Tuning a minibinder against a thioredoxin family protein

A phenylalanine on one strand of the target is approached from two directions, by a loop and by a helix of a 64-residue minibinder. The target is a thioredoxin family protein from a Saprospiraceae bacterium, possibly a single domain of it. Every structure and effect described here comes from computer prediction, not from measurement.

Target sequence: MLFQNCSSSKIDTQNTEPLRITQFKDLDSLLIEEPKPIAIFIHTDWCKYCKNMAQTTFKNQAVINTLNENFYFISFNGESKDDIEFNNQTYKYQPSGRSSGIHKLAIEIGMVDGEVSYPTFVVLDPNYEILFQYNAFLSGLEMLDVLNRFL

Starting binder: MPFRYREDEDGSVVASGRSSALAGPFTDEELERMAETDPELARRIRQAQLRARRALRAFLARPR

Structure prediction before any mutation:
Amino acid sequence: MLFQNCSSSKIDTQNTEPLRITQFKDLDSLLIEEPKPIAIFIHTDWCKYCKNMAQTTFKNQAVINTLNENFYFISFNGESKDDIEFNNQTYKYQPSGRSSGIHKLAIEIGMVDGEVSYPTFVVLDPNYEILFQYNAFLSGLEMLDVLNRFL
Amino acid sequence: MPFRYREDEDGSVVASGRSSALAGPFTDEELERMAETDPELARRIRQAQLRARRALRAFLARPR
Repeated sequence: MLFQNCSSSKIDTQNTEPLRITQFKDLDSLLIEEPKPIAIFIHTDWCKYCKNMAQTTFKNQAVINTLNENFYFISFNGESKDDIEFNNQTYKYQPSGRSSGIHKLAIEIGMVDGEVSYPTFVVLDPNYEILFQYNAFLSGLEMLDVLNRFL
Repeated sequence: MPFRYREDEDGSVVASGRSSALAGPFTDEELERMAETDPELARRIRQAQLRARRALRAFLARPR
């Protein structure tokens, strides 16, 4: 408080807003009001690199600011059992055994070469066409580079 | 019913290789340990990670 480094006088404010989460069910109406690309982080509870990405990439304030300003961002558990309604469809969980399965939507947007893996990052355009699909970890710097391609 | 991929000159979709249900990326050390008991799985995962990195670089190198 007594003395700030001269660097603080060069920057008026710093945006520290938290990452805004959009739900799939709100996309249809949001896209009518303001068309933006949709950024989807697909993860699971058992995925350690998904947790790492959530705690590093999606805590990077530049990533947060870029997503908040230019995208609808969705965090999606690929093993969610909840029905997901949007795009005039209902997507449902697909069991594959007694205690295993995968959400149909994770298959529809996250499958690459016949396989779904985590983490996955997907970008859709406002017409729900897939623009980008990457089935691996993205750092904050890599994520910024990717997001900037859709501005 | 299925989602369509937006295609332009070379497509704008970056595909990574297959990975197992285990989340990647794995470090070189993790892959070396895995190779002690399952060398085919370790090799497959390493190749998938390399393909994913190349695809990402190619995507980022394209002009807007």

That phenylalanine is the target's Phe132. Each candidate swaps one or two binder residues in the running best, which at first is the starting design.

The binder's loop residue Ser19 grazes the target's Ser117. Does S19G compromise binding relative to the running best?

Result: No, it is predicted to match it, and the running best stands. Glycine finds no lasting contact. The binder repositions, bringing its Leu22 against the target's Ser117 and losing the salt bridge from its Arg53 to Glu142.

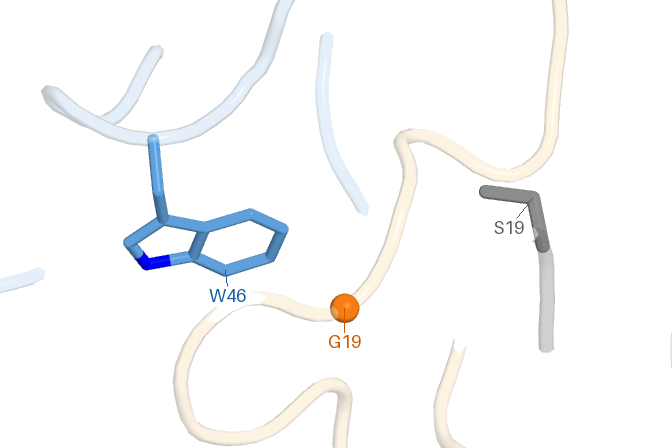
S19G near the target's Trp46, with the old binder overlaid on the new pose, the old side chain gray, the new one orange and target residues blue. The close-ups each come from a single predicted structure, whose polar contacts are dashed; only those that persist from model to model count as bonds in the text.

Phe59, on the binder's second helix, rests against the target's Phe132, Arg149 and Phe150, and its backbone hydrogen-bonds to Arg149. Would F59L leave the binder binding any differently?

Result: Yes, more weakly, by prediction. No reliable placement emerges. Leucine is still hydrophobic, so this patch probably needs the size or flat face of a ring.

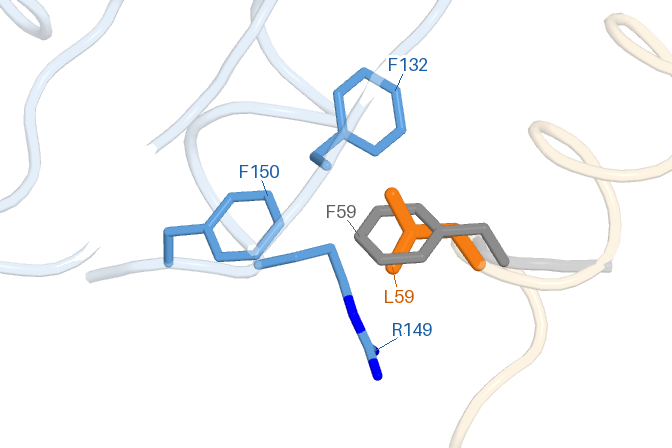
F59L with the target's Phe132, Arg149 and Phe150.

The binder's loop residue Phe3 nestles among the target's Phe86, Tyr91, Leu105, Glu108, Ile109, Tyr128 and Ile130. If F3M were adopted, would it be worth keeping?

Result: Not especially; predicted binding barely changes. The binder moves, and methionine stays out of the pocket. The contacts do not explain why that costs so little.

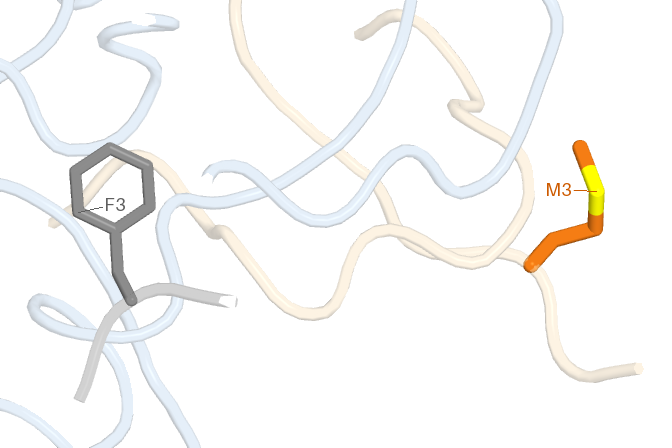
F3M, with the old binder overlaid on the new pose.

The backbone of the binder's Met1 hydrogen-bonds to the target's Gln89, while its helical Ala61 brushes Arg149. M1L+A61E: keep or toss?

Result: Either, as modelled binding is about level, so the running best stays. In a shifted arrangement, the leucine skims the target's Glu108 and the glutamate still only brushes Arg149, forming no salt bridge.

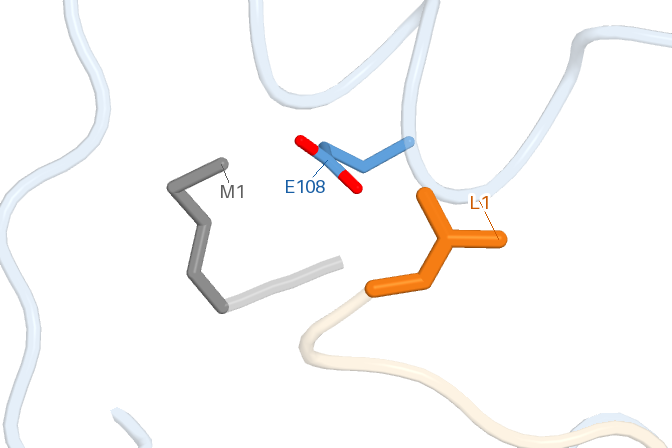
M1L with the target's Glu108, the old binder overlaid on the new pose.

The binder's Phe3 sits in its pocket, while Gly17, also in a loop, has no regular partner. If F3Y+G17Y were made, would binding suffer?

Result: No, it is expected to hold steady. The binder moves, and neither tyrosine settles on the target. Adding aromatic rings does not by itself create an interface.

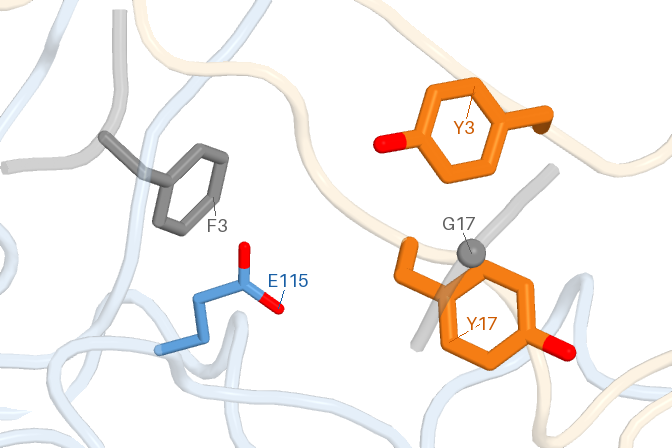
F3Y+G17Y near the target's Glu115, with the old binder overlaid on the new pose.

Pro2, near the binder's tip, lightly meets the target's Glu108. Does P2F compromise binding?

Result: No, the prediction is about the same. The new ring lies against the target's Val112, Asp113 and Glu115, but the binder's Phe3 loses Phe86, Tyr91 and Leu105. The gain and loss may cancel.

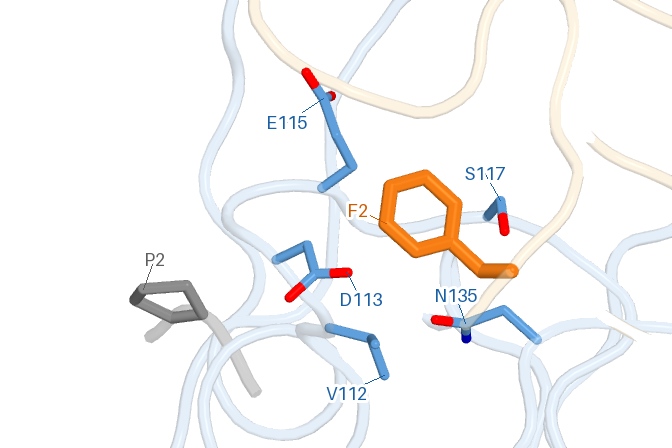
P2F with the target's Val112, Asp113 and Glu115, the old binder overlaid on the new pose.

On the binder's second helix, Arg53 forms a salt bridge with the target's Glu142, and Leu56 fits against Phe132, Tyr134, Leu138 and Glu142. Would R53K+L56Y change binding?

Result: Yes, it is predicted to weaken, and the complex becomes uncertain. Lysine keeps the charge, so crowding by the bulkier tyrosine is plausible, but neither swap is tested alone.

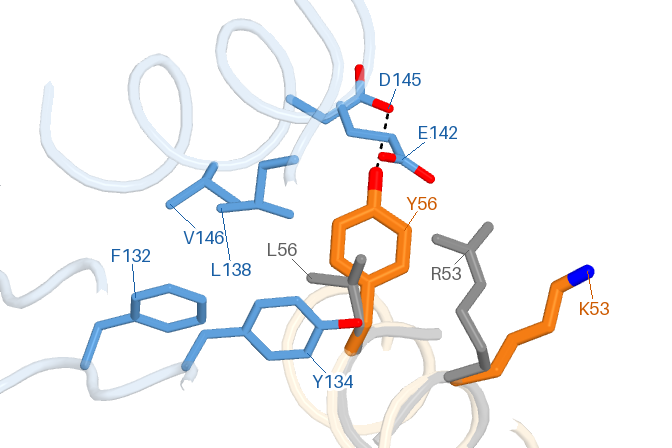
R53K+L56Y with the target's Phe132, Tyr134, Leu138 and Glu142.

The binder's loop residue Arg4 pairs its charge with the target's Glu129 and its backbone with Ile130. Would R4K be worth keeping?

Result: Not especially; computed binding hardly moves. The salt bridge goes while the backbone hydrogen bond remains, suggesting that the charge pair adds little.

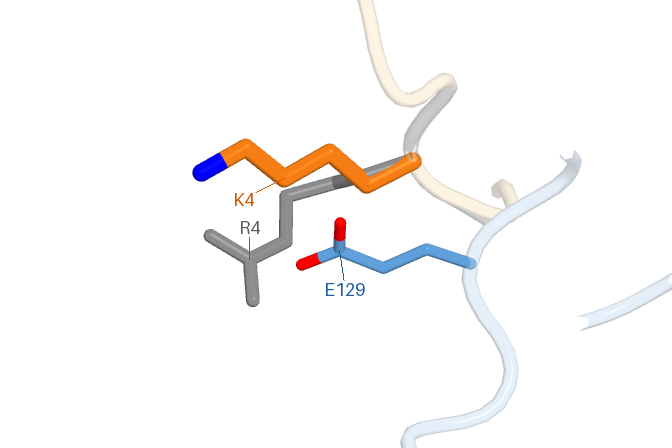
R4K with the target's Glu129.

The binder's Arg53 reaches the target's Glu142, and its Phe59 covers Phe132, Arg149 and Phe150. R53K+F59Q: keep or toss?

Result: Toss; predicted binding worsens, with no dependable docking. A polar amide is probably a poor cover for two phenylalanines, though the lysine may share the blame.

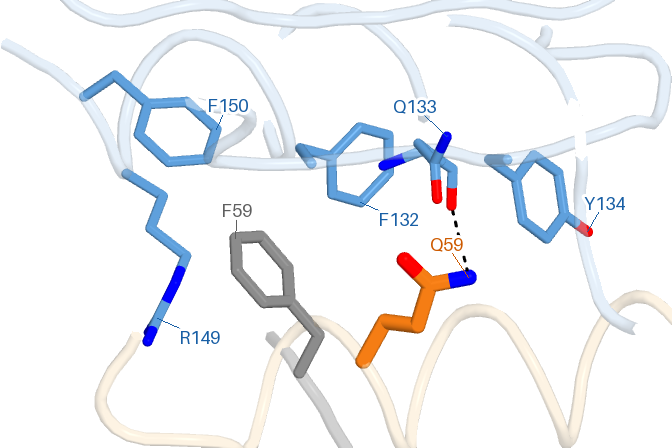
F59Q with the target's Phe132, Arg149 and Phe150.

The binder's loop residue Ser16 makes glancing contact with the target's Val112, Tyr134 and Asn135. If S16Q were made, would binding suffer?

Result: No, it holds steady in the prediction, and the running best is unchanged. The binder resettles with glutamine just reaching the target's Gln133. Its Phe59 gains the target's Val146, while its Arg53 loses Glu142.

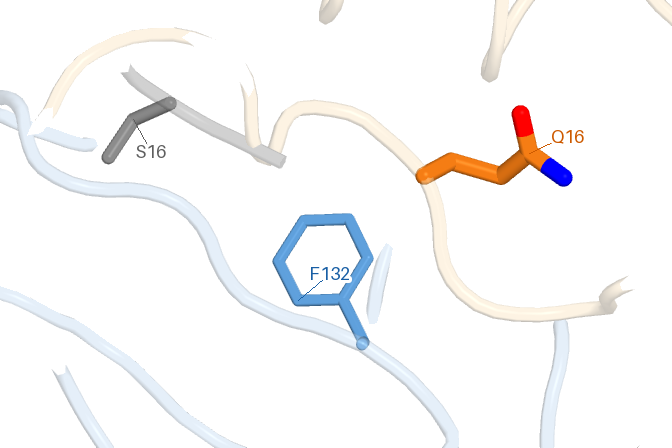
S16Q near the target's Phe132, with the old binder overlaid on the new pose.

Consider again the binder's Arg53, paired with the target's Glu142, and its Phe59, lying over Phe132 and Phe150. Does R53Y+F59Q compromise binding?

Result: Yes, the prediction is weaker, and the binder cannot be placed with confidence. Both the charge and the original ring are gone. Since F59L alone also hurts, losing Phe59 may be enough.

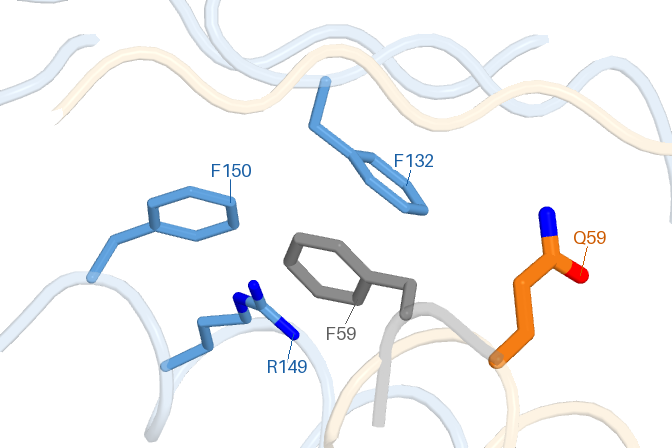
F59Q with the target's Phe132, Arg149 and Phe150.

The binder's Arg4 engages the target's Glu129 and Ile130, and its loop residue Val14 leans on Phe132 and Tyr134. Would R4V+V14I make a difference?

Result: Essentially none to predicted binding. Neither new residue holds the target, and the binder's Phe3 slips from much of its pocket. The contacts leave this tolerance unexplained.

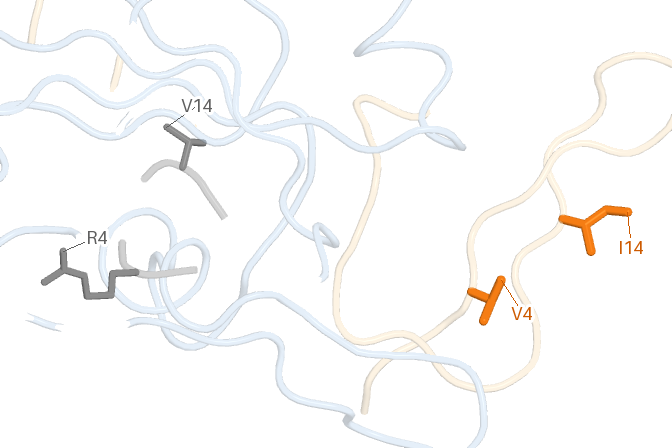
R4V+V14I, with the old binder overlaid on the new pose.

Leu60, on the binder's second helix, lies against the target's Asp145 and Val146. Would L60E be worth keeping?

Result: No, predicted binding declines, and no trustworthy complex forms. Glutamate would put a negative charge beside Asp145 and remove hydrophobic cover from Val146, both likely costs.

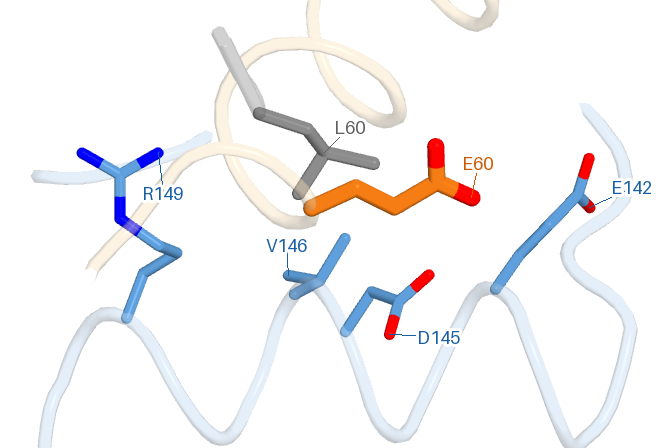
L60E overlaid on the earlier design's pose, with the target's Glu142, Asp145, Val146 and Arg149.

The binder's loop residue Tyr5 rests on the target's Ile130 and Gln133 and hydrogen-bonds to the latter. Y5L: keep or toss?

Result: Either, with modelled binding little changed, so the starting design stays. Leucine loses those contacts, and the binder's Phe3 is displaced again. This end of the chain may be only loosely anchored.

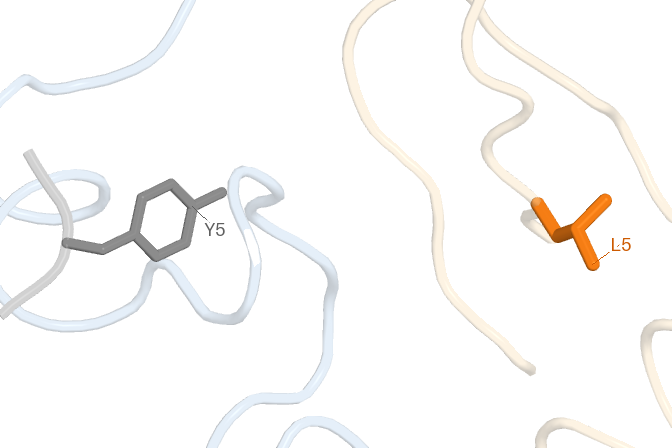
Y5L, with the old binder overlaid on the new pose.

The binder's loop residues Glu9 and Gly17 both lack a consistent partner on the target. If E9P+G17V were made, would binding suffer?

Result: No, it is predicted to improve, and this becomes the running best. The binder repositions so that Val17 lies against the target's Tyr134 and makes backbone hydrogen bonds with Gln133 and Asn135. Branched valine favors an extended backbone, which could suit pairing with the target's strand better than glycine or the earlier tyrosine. Pro9 stays clear of the target but may stiffen the loop, so the credit cannot be divided.

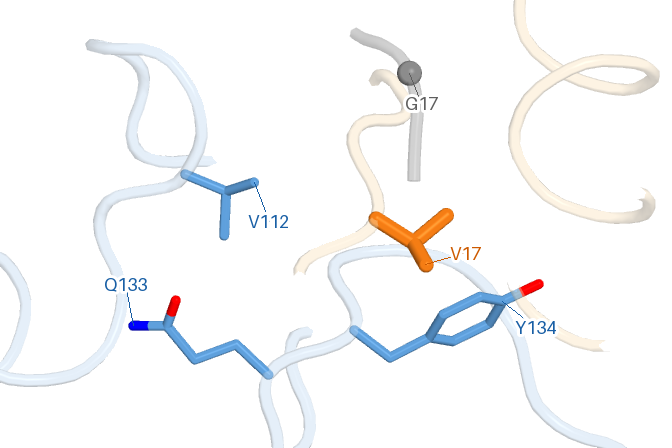
G17V with the target's Val112, Gln133 and Tyr134, the old binder overlaid on the new pose.

The binder's loop residue Arg6 forms a salt bridge with the target's Asp125, pairs backbones with Ile130 and touches Leu131. Its Ser19 now meets Ala136 and hydrogen-bonds through its backbone to Asn135. Does R6H+S19G compromise binding?

Result: No, it is a predicted improvement, and both swaps carry forward. Histidine gives up only the salt bridge, and glycine only Ala136. The binder's Ser20 gains a backbone bond with the target's Asn135, though its Ala52 stops resting on Tyr134. Glycine may let the loop bend into that bond, but S19G alone was neutral earlier, and histidine may contribute.

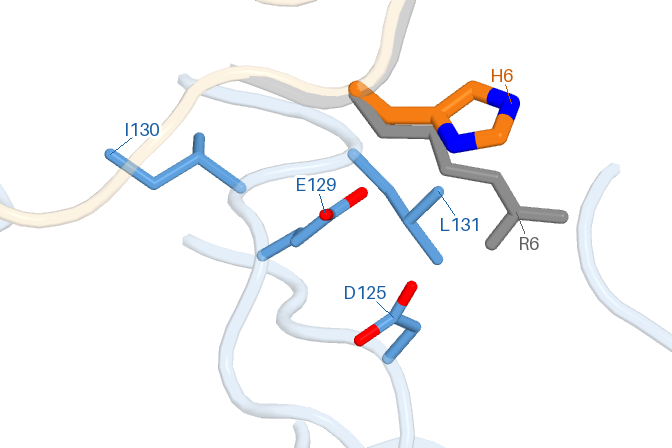
R6H with the target's Asp125, Glu129, Ile130 and Leu131.

The binder's Leu60 still sits against the target's Asp145 and Val146. Would L60M alter binding?

Result: Yes, it is expected to be weaker. Methionine keeps the target's Asp145 and gains contact and a backbone hydrogen bond with Arg149, but leaves Val146. As with glutamate, the likely problem is losing leucine's compact hydrophobic fit.

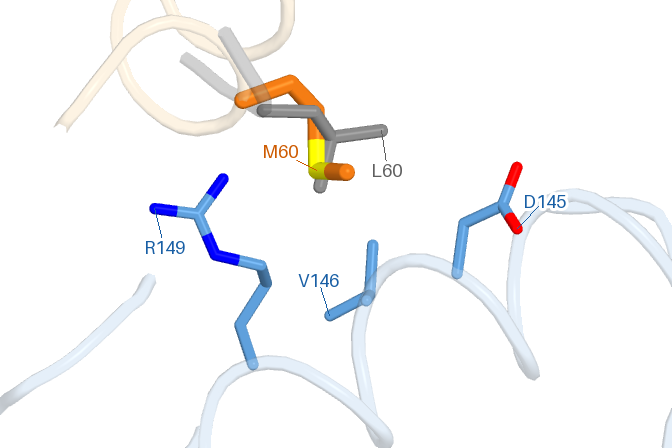
L60M with the target's Asp145, Val146 and Arg149.

The binder's Ser16 now touches and hydrogen-bonds to the target's Gln133. Would S16Q be worth keeping here?

Result: Yes, predicted binding improves greatly, giving a new running best. Glutamine keeps the bond to the target's Gln133, adds one to the backbone of Met111 and lies against Val112. The same swap was neutral in the starting design, so its extra reach probably pays only once the loop is suitably positioned.

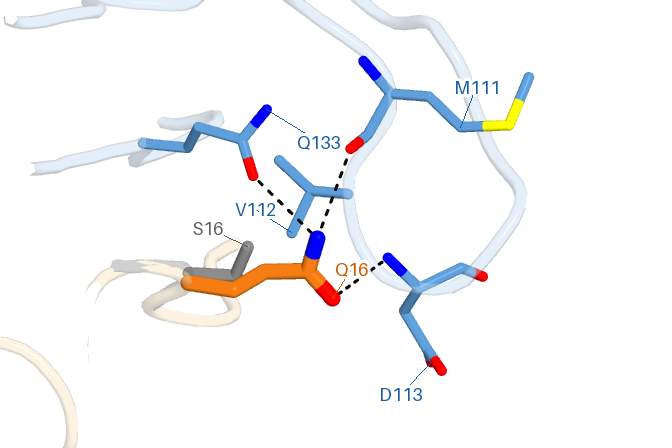
S16Q with the target's Met111, Val112, Asp113 and Gln133.

The binder's Gln16 links the target's Met111, Val112 and Gln133, while its loop residue Ala21 skims Tyr49, Ser117, Tyr118 and Asn135. Q16S+A21R: keep or toss?

Result: Toss; predicted binding falls sharply. The binder moves, leaving serine grazing the target's Trp46 and Lys48, arginine without a partner and its own Phe3 out of much of the pocket. Serine undoes the previous gain, and arginine may be too bulky for alanine's place.

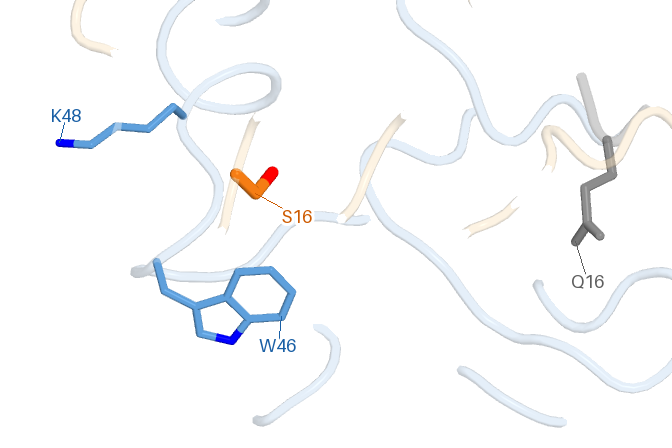
Q16S with the target's Trp46 and Lys48, the old binder overlaid on the new pose.

The best design overall carries R6H+E9P+S16Q+G17V+S19G. It is predicted to bind far better than the start, with a confidently modelled interface.

Final binder: MPFRYHEDPDGSVVAQVRGSALAGPFTDEELERMAETDPELARRIRQAQLRARRALRAFLARPR

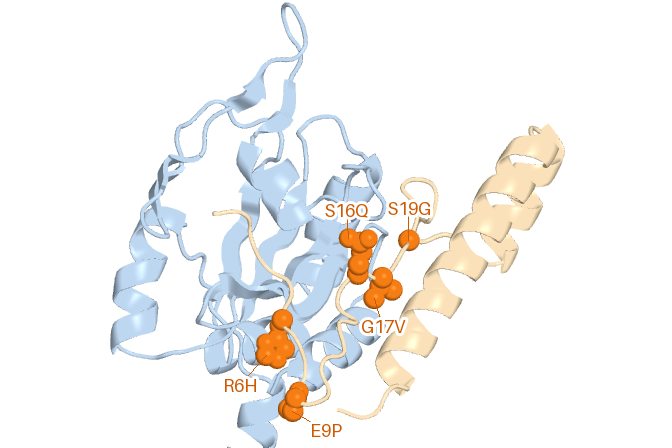
The final complex, with the target pale blue, the binder pale orange and the side chains that differ from the start as orange spheres.

The predictions favor a hydrophobic helix face: phenylalanine at binder position 59 over the target's Phe132 and Phe150, leucine at 60 against Val146 and, less certainly, leucine at 56 beside Tyr134. They also favor a loop that pairs its backbone with the target from Gln133 to Asn135. Valine at binder position 17 and glycine at 19 fit that arrangement, although each arrives with a second swap. With the loop in place, glutamine at 16 supplies the polar reach to span the target's Met111 and Gln133.

The binder's Phe3 fills a pocket in the final model, but swaps there are tolerated in the starting design, and the salt bridges from positions 4 and 6 appear dispensable. The predictions argue against a smaller or polar residue at 59, against glutamate or methionine at 60, and against shortening Gln16 while putting arginine at 21.